Engineer: The target is a hydrophobin from Nectriaceae.

Target sequence: MKFTTLAATLLTFGLGSNLVVCSPVEEARGGLEARACCDVKVCDGSNLQGNCKNGCYPYRKTSALNKSGIGSIASLKTDTDCACIYGTATNSCGTVDYKGVKQVPNHCLTGIKNVYCTPV

Starting binder: QIFFDTTVLGKDYYVEVVEIGFPAAPNRKDYFVVATPKEGPKIPLPEAYNNDKKLSLEEVIEDFLKELRKFVEELLAAQ

Structure prediction before any mutation:
């Protein structure tokens, strides 16, 4: 395996911040503070069914998922131009992209709280 | 957060590695790793690494690159 000697130590679900130690590598993908956000749909039923809520979350920042009007998250997806990791205050649950997660893992049936998204 | 480039079977990718921490579980660190193609269809490979297995950062990256190779092999086979 070859990765650069760049050292980056990064943060945290549960605090709402993500510390980035800047890499000198130029990032050609459009992460140029475009303030575009990652559209994420969350639903309280599996397979993106039930009551659903959308949110738009800034890239590369831990955000609280918009769950207003739903009690729990059973499924979720992003738009085609982003991917995210999502989790609870103590665990990540997994990743999500445009293909969606049809059913969140059992250990995340309650407690999903945060998302961190990156443009793709 | 680490960014690097890699080429797998002739296809170029950006790779982002993000360490995820948990204030309520301070000894736990998980990783979010995303490969994004530089050109062509924007089909990403995102992976999460639950560090209950206590993988080092180097091990996470090595495991991810193996998954990326498999992913690219499947993409090319579908053409």
């Amino acid at each position: 395996m070859k990765f650069t000697t760049l050292a980056a130590t990064l943060l945290t679900f549960g605090l709402g911040s993500n510390l980035v130690v800047c890499s000198p590598v130029e990032e050609a993908r459009g992460g140029l503070e475009a303030r575009a956000c990652c559209d994420v749909k969350v639903c309280d039923g599996s397979n993106l069914q039930g009551n659903c809520k959308n949110g738009c979350y800034p890239y590369r920042k831990t955000s609280a998922l918009n769950k207003s009007g739903i009690g729990s998250i059973a499924s979720l997806k992003t738009d085609t131009d982003c991917a995210c990791i999502y989790g609870t205050a103590t665990n990540s649950c997994g990743t999500v992209d445009y293909k969606g997660v049809k059913q969140v893992p059992n250990h995340c049936l309650t407690g999903i709280k945060n998302v961190y998204c990156t443009p793709v | 957060q680490i960014f690097f480039d890699t080429t797998v079977l002739g296809k170029d990718y950006y790779v982002e590695v993000v360490e995820i921490g948990f204030p309520a579980a301070p000894n736990r660190k998980d990783y979010f790793v995303v490969a994004t193609p530089k050109e062509g269809p924007k089909i990403p490979l995102p992976e999460a690494y639950n560090n209950d297995k206590k993988l080092s950062l180097e091990e996470v990256i090595e495991d991810f690159l193996k998954e990326l190779r498999k992913f690219v092999e499947e993409l090319l086979a579908a053409q």

Analyst: All structures and outcomes here are computed predictions, so real binding may differ.

Engineer: What's the verdict on the binder substitutions Q to N at position 1 and E to D at position 16?

Analyst: Unfavorable: much weaker predicted binding. In the parent sequence, Q1 hydrogen-bonds to target A8 and Y116, and E16 forms a salt bridge with target R60. Shorter side chains may not reach, but the mutant has no reliable pose to show this.

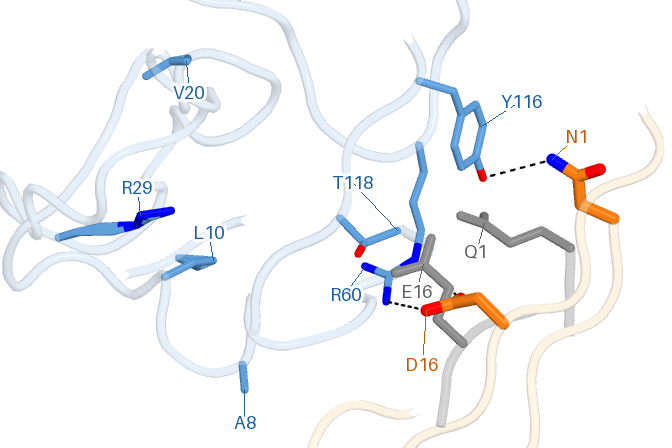
Q to N at position 1 and E to D at position 16 near target R60 and Y116, with old side chains gray, new ones orange and target residues blue. Only one of the repeated predictions is pictured each time, with dashes for its possible hydrogen bonds; the description keeps to bonds found in a majority of the models.

Engineer: Characterise E to N at position 19 with P to K at position 44.

Analyst: Severely impaired binding is predicted, with no convincing placement. Binder E19 pairs backbones with target L11, and binder P44 rests against target V120. Either substitution could be responsible.

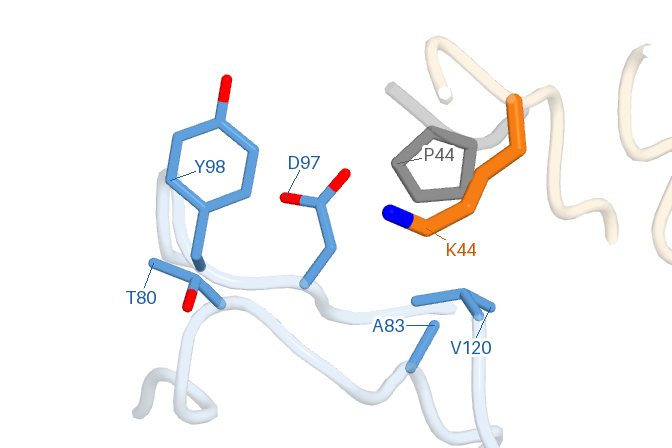
P to K at position 44, near target D97, Y98 and V120.

Engineer: What is the expected affinity change for F to K at position 3 and E to W at position 62?

Analyst: A large decrease, with uncertain docking. Binder F3 lies against target R29 and R60, which might repel lysine. Binder E62 has no stable contact, though tryptophan could disturb its helix.

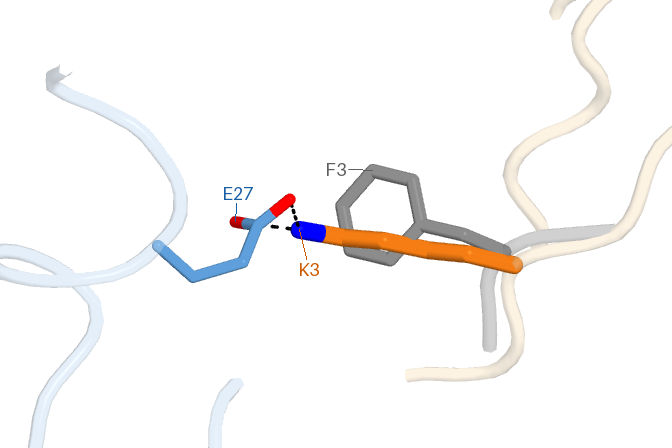
F to K at position 3 near target E27, with the old binder overlaid on the new pose.

Engineer: Say we put in F to T at position 22 and D to Y at position 30. Gain, loss, or no real change?

Analyst: A large predicted loss, without a dependable pose. Binder F22 covers target F13 and loop residues T90 to S92, while binder D30 hydrogen-bonds to S92. Threonine offers less surface, and tyrosine may crowd the loop.

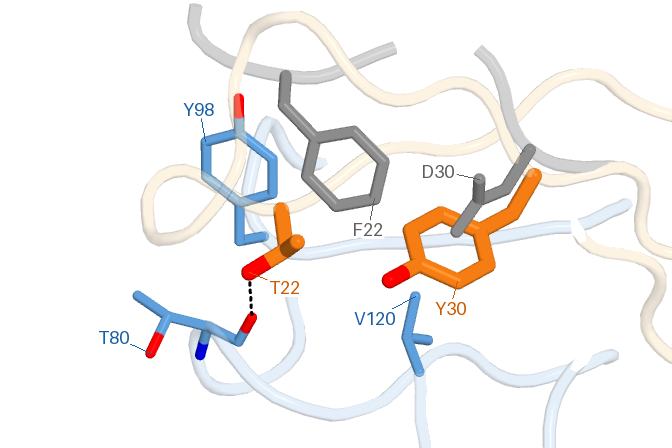
F to T at position 22 and D to Y at position 30, overlaid near target T80, Y98 and V120.

Engineer: What's the verdict on E to V at position 19 and I to D at position 20?

Analyst: Unfavorable: far weaker modelled binding and no settled pose. Binder I20 touches target F13 and I85, a hydrophobic patch that probably resists a charge, though the valine may also matter.

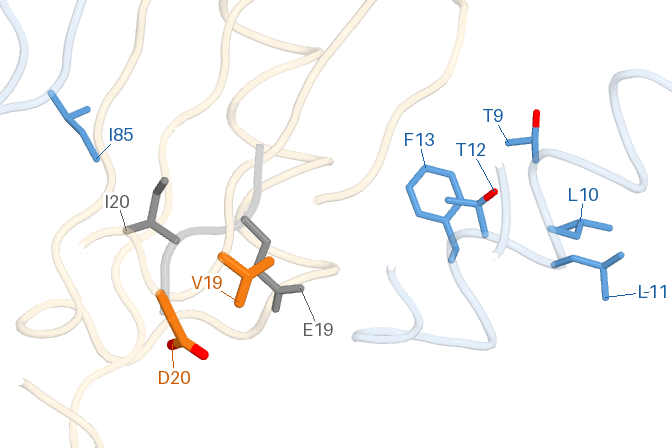
E to V at position 19 and I to D at position 20, near target L11, F13 and I85.

Engineer: Characterise F to S at position 4 with L to I at position 65.

Analyst: Predicted binding is greatly impaired, and the placement is unclear. Serine likely cannot replace the aromatic contact between binder F4 and target F3. Binder L65 makes no lasting target contact but might support the fold.

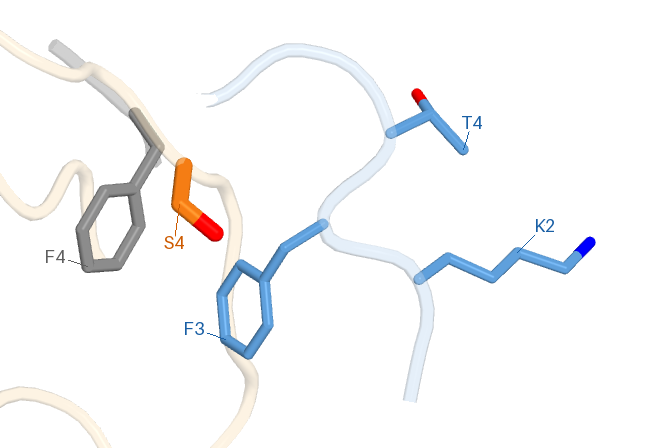
F to S at position 4, near target K2, F3 and T4.

Engineer: What affinity change is expected for P to H at position 44 and E to K at position 62?

Analyst: An increase, so this mutant becomes the parent sequence. Binder H44 keeps the contact with target V120, reaches Y98 and hydrogen-bonds to D97, while position 62 still has no steady partner. Elsewhere, binder F22 gains target A89, and binder P46 loses its backbone bond to target T95. Histidine's reach may help, but its effect isn't isolated.

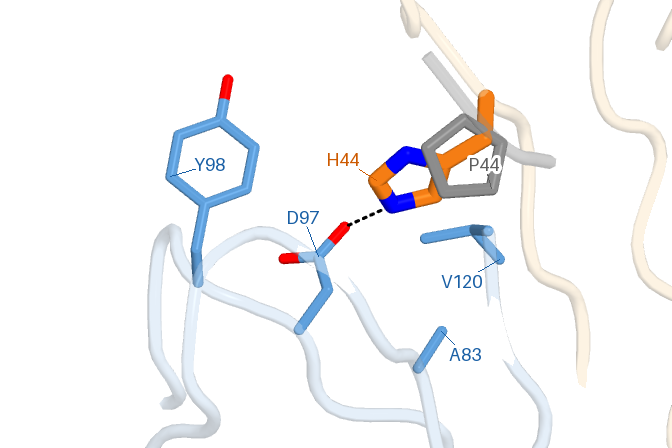
P to H at position 44, near target D97, Y98 and V120.

Engineer: Suppose we make Q to N at position 1 and V to A at position 18. Gain, loss, or neither?

Analyst: A predicted gain, and both substitutions carry forward. Binder N1 retains the hydrogen bond to target Y116, and the smaller A18 still touches Y116 but leaves target L11. The binder shifts, and its I20 trades target F13 for Y116, perhaps a better seating on that ring.

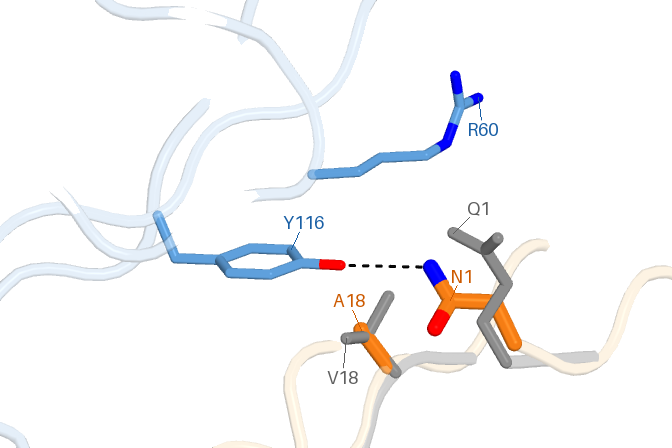
Q to N at position 1 and V to A at position 18, overlaid near target R60 and Y116.

Engineer: What's the verdict on F to N at position 22 and R to Y at position 28?

Analyst: Unfavorable: much weaker computed binding. Binder F22 spans target A89 to S92, whereas asparagine holds only T90. Tyrosine loses the arginine's hydrogen bond to target N91, so the hold on this loop appears to loosen.

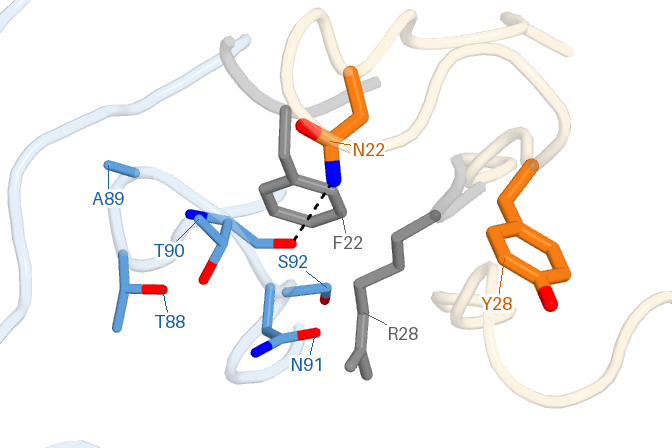
F to N at position 22 and R to Y at position 28, beside target T88 to S92.

Engineer: Characterise F to Q at position 22 with F to M at position 32.

Analyst: Heavily impaired in the prediction, with no trustworthy pose. Binder F32 sits against target A83, C84, I85, T95, Y116 and T118. Swapping both rings for flexible chains probably sacrifices packing on strands and loop alike.

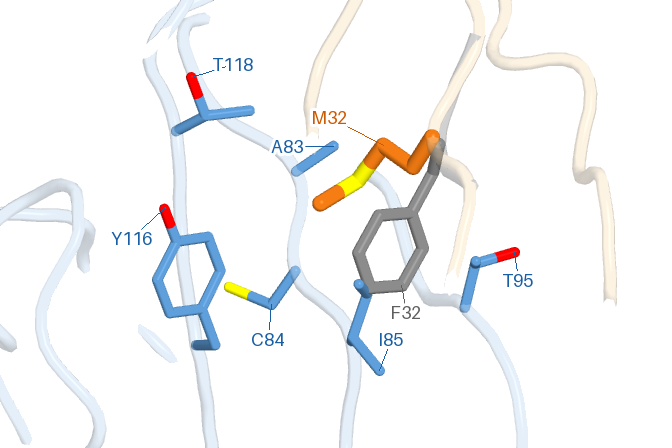
F to M at position 32, overlaid near target I85, T95 and Y116.

Engineer: What is the expected affinity change for F to Y at position 22 and P to F at position 46?

Analyst: A large decrease. Binder Y22 adds a hydrogen bond to the target S92 backbone, and binder F46 touches target A83 and D97. However, position 46 loses the parent's backbone bond to target T95, and binder D30 releases S92 as the pose moves. The added bulk may displace useful contacts.

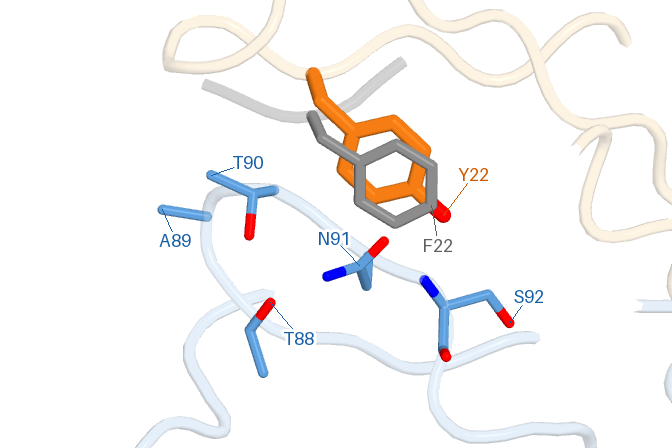
F to Y at position 22, overlaid beside target T88 to S92.

Engineer: Say we introduce A to T at position 18 and R to K at position 28. Gain, loss, or neither?

Analyst: A predicted loss. Binder T18 still touches target Y116. Binder K28 keeps a hydrogen bond to target N91 but no longer lies against it, so arginine's flat end may fit better.

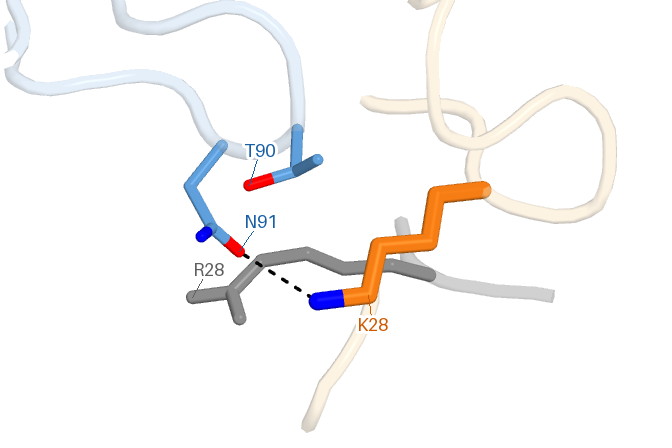
R to K at position 28, near target T90 and N91.

Engineer: What's the verdict on V to M at position 34 and P to N at position 46?

Analyst: Unfavorable: weaker modelled binding. Binder M34 meets target T118 as valine does. Binder N46 exchanges the backbone bond to target T95 for a hydrogen bond to D97, and binder E16 loses its bond to T118, possibly because the pose shifts.

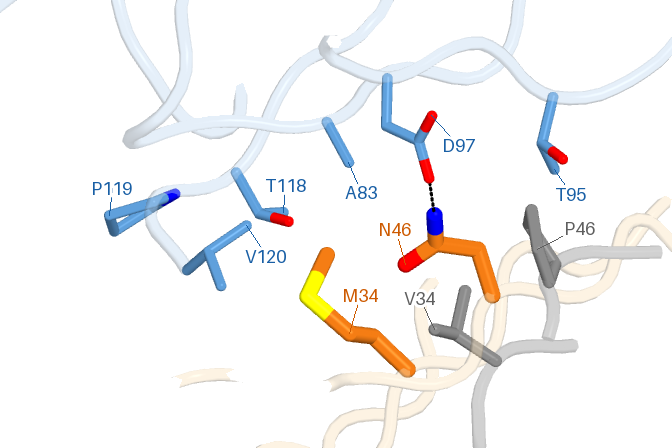
V to M at position 34 and P to N at position 46, near target T95, D97 and T118.

Engineer: Characterise F to I at position 32 with K to I at position 38.

Analyst: Predicted binding is sharply impaired. Binder I32 misses target A83 and T118, suggesting it cannot fill the ring's space. Binder I38 only grazes target R29, where lysine has no stable contact.

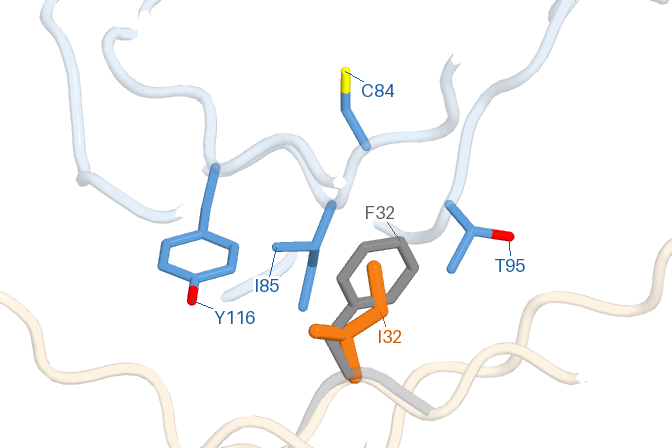
F to I at position 32, overlaid near target C84, I85, T95 and Y116.

Engineer: What affinity change is expected for Y to F at position 14 and H to P at position 44?

Analyst: An increase, making this the parent sequence. The restored proline touches target D97, Y98 and V120 without histidine's hydrogen bond, which therefore seems dispensable. Binder P46 also gains target D97 in a shifted pose. Neither residue at position 14 steadily touches the target here, and the contacts don't clearly explain the improvement.

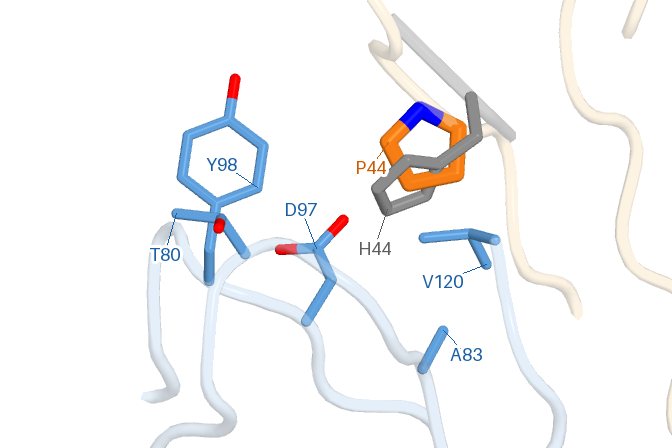
H to P at position 44, near target D97, Y98 and V120.

Engineer: Suppose we make I to R at position 20 and F to L at position 32. Gain, loss, or neither?

Analyst: A large predicted loss, with no credible docking. Arginine brings charge where isoleucine meets target I85 and Y116, and leucine replaces the neighbouring ring. Both plausibly disrupt hydrophobic packing.

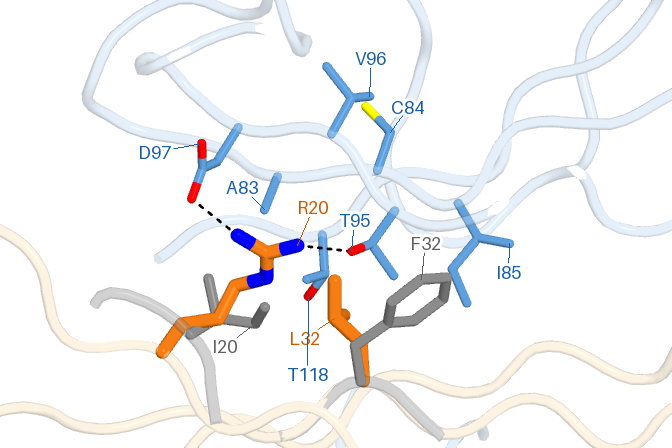
I to R at position 20 and F to L at position 32, overlaid near target I85, T95 and T118.

Engineer: What's the verdict on E to Q at position 16 and F to M at position 32?

Analyst: Unfavorable: far weaker predicted binding. Binder Q16 hydrogen-bonds to target R60, T118 and P119 but, being neutral, loses the salt bridge. Binder M32 gives up target T95, Y116 and T118. Either loss could dominate.

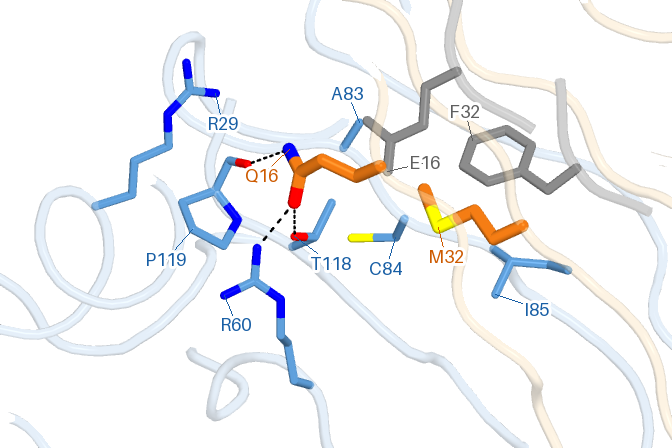
E to Q at position 16 and F to M at position 32, near target R60, I85 and T118.

Engineer: Which sequence ranks best?

Analyst: The current parent, predicted to bind far better than the start, with a confidently modelled interface. It differs by carrying N1, F14, A18 and K62: NIFFDTTVLGKDYFVEVAEIGFPAAPNRKDYFVVATPKEGPKIPLPEAYNNDKKLSLEEVIKDFLKELRKFVEELLAAQ

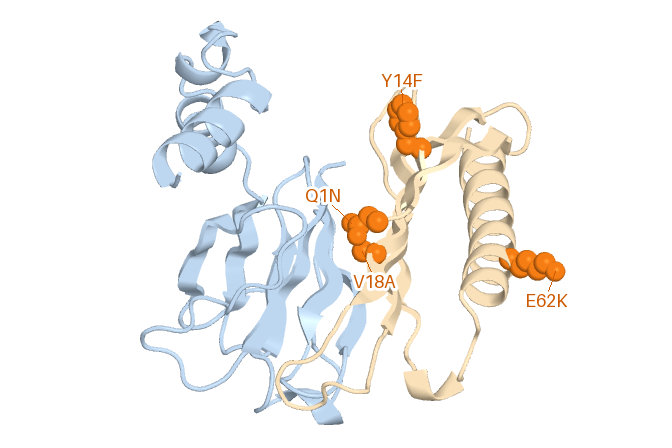
The final complex, with the target pale blue, the binder pale orange and side chains that differ from the start as orange spheres.

Engineer: What does this target want from a binder?

Analyst: The predictions favor a broad aromatic ring at binder position 32 and a hydrophobic I20 against target I85 and Y116, with a small A18 alongside. For the target's A89 to S92 loop, they favor binder F22 for packing, with R28 and D30 for hydrogen bonds. An acidic binder E16 complements target R60, while compact binder P44 and P46 cover target T95, D97, Y98 and V120.

They disfavor charge at binder position 20, losing the rings at 22 or 32, shortening or neutralising E16, and adding bulk at 30 or 46. Every mutant pairs two substitutions, so each of these preferences remains an inference.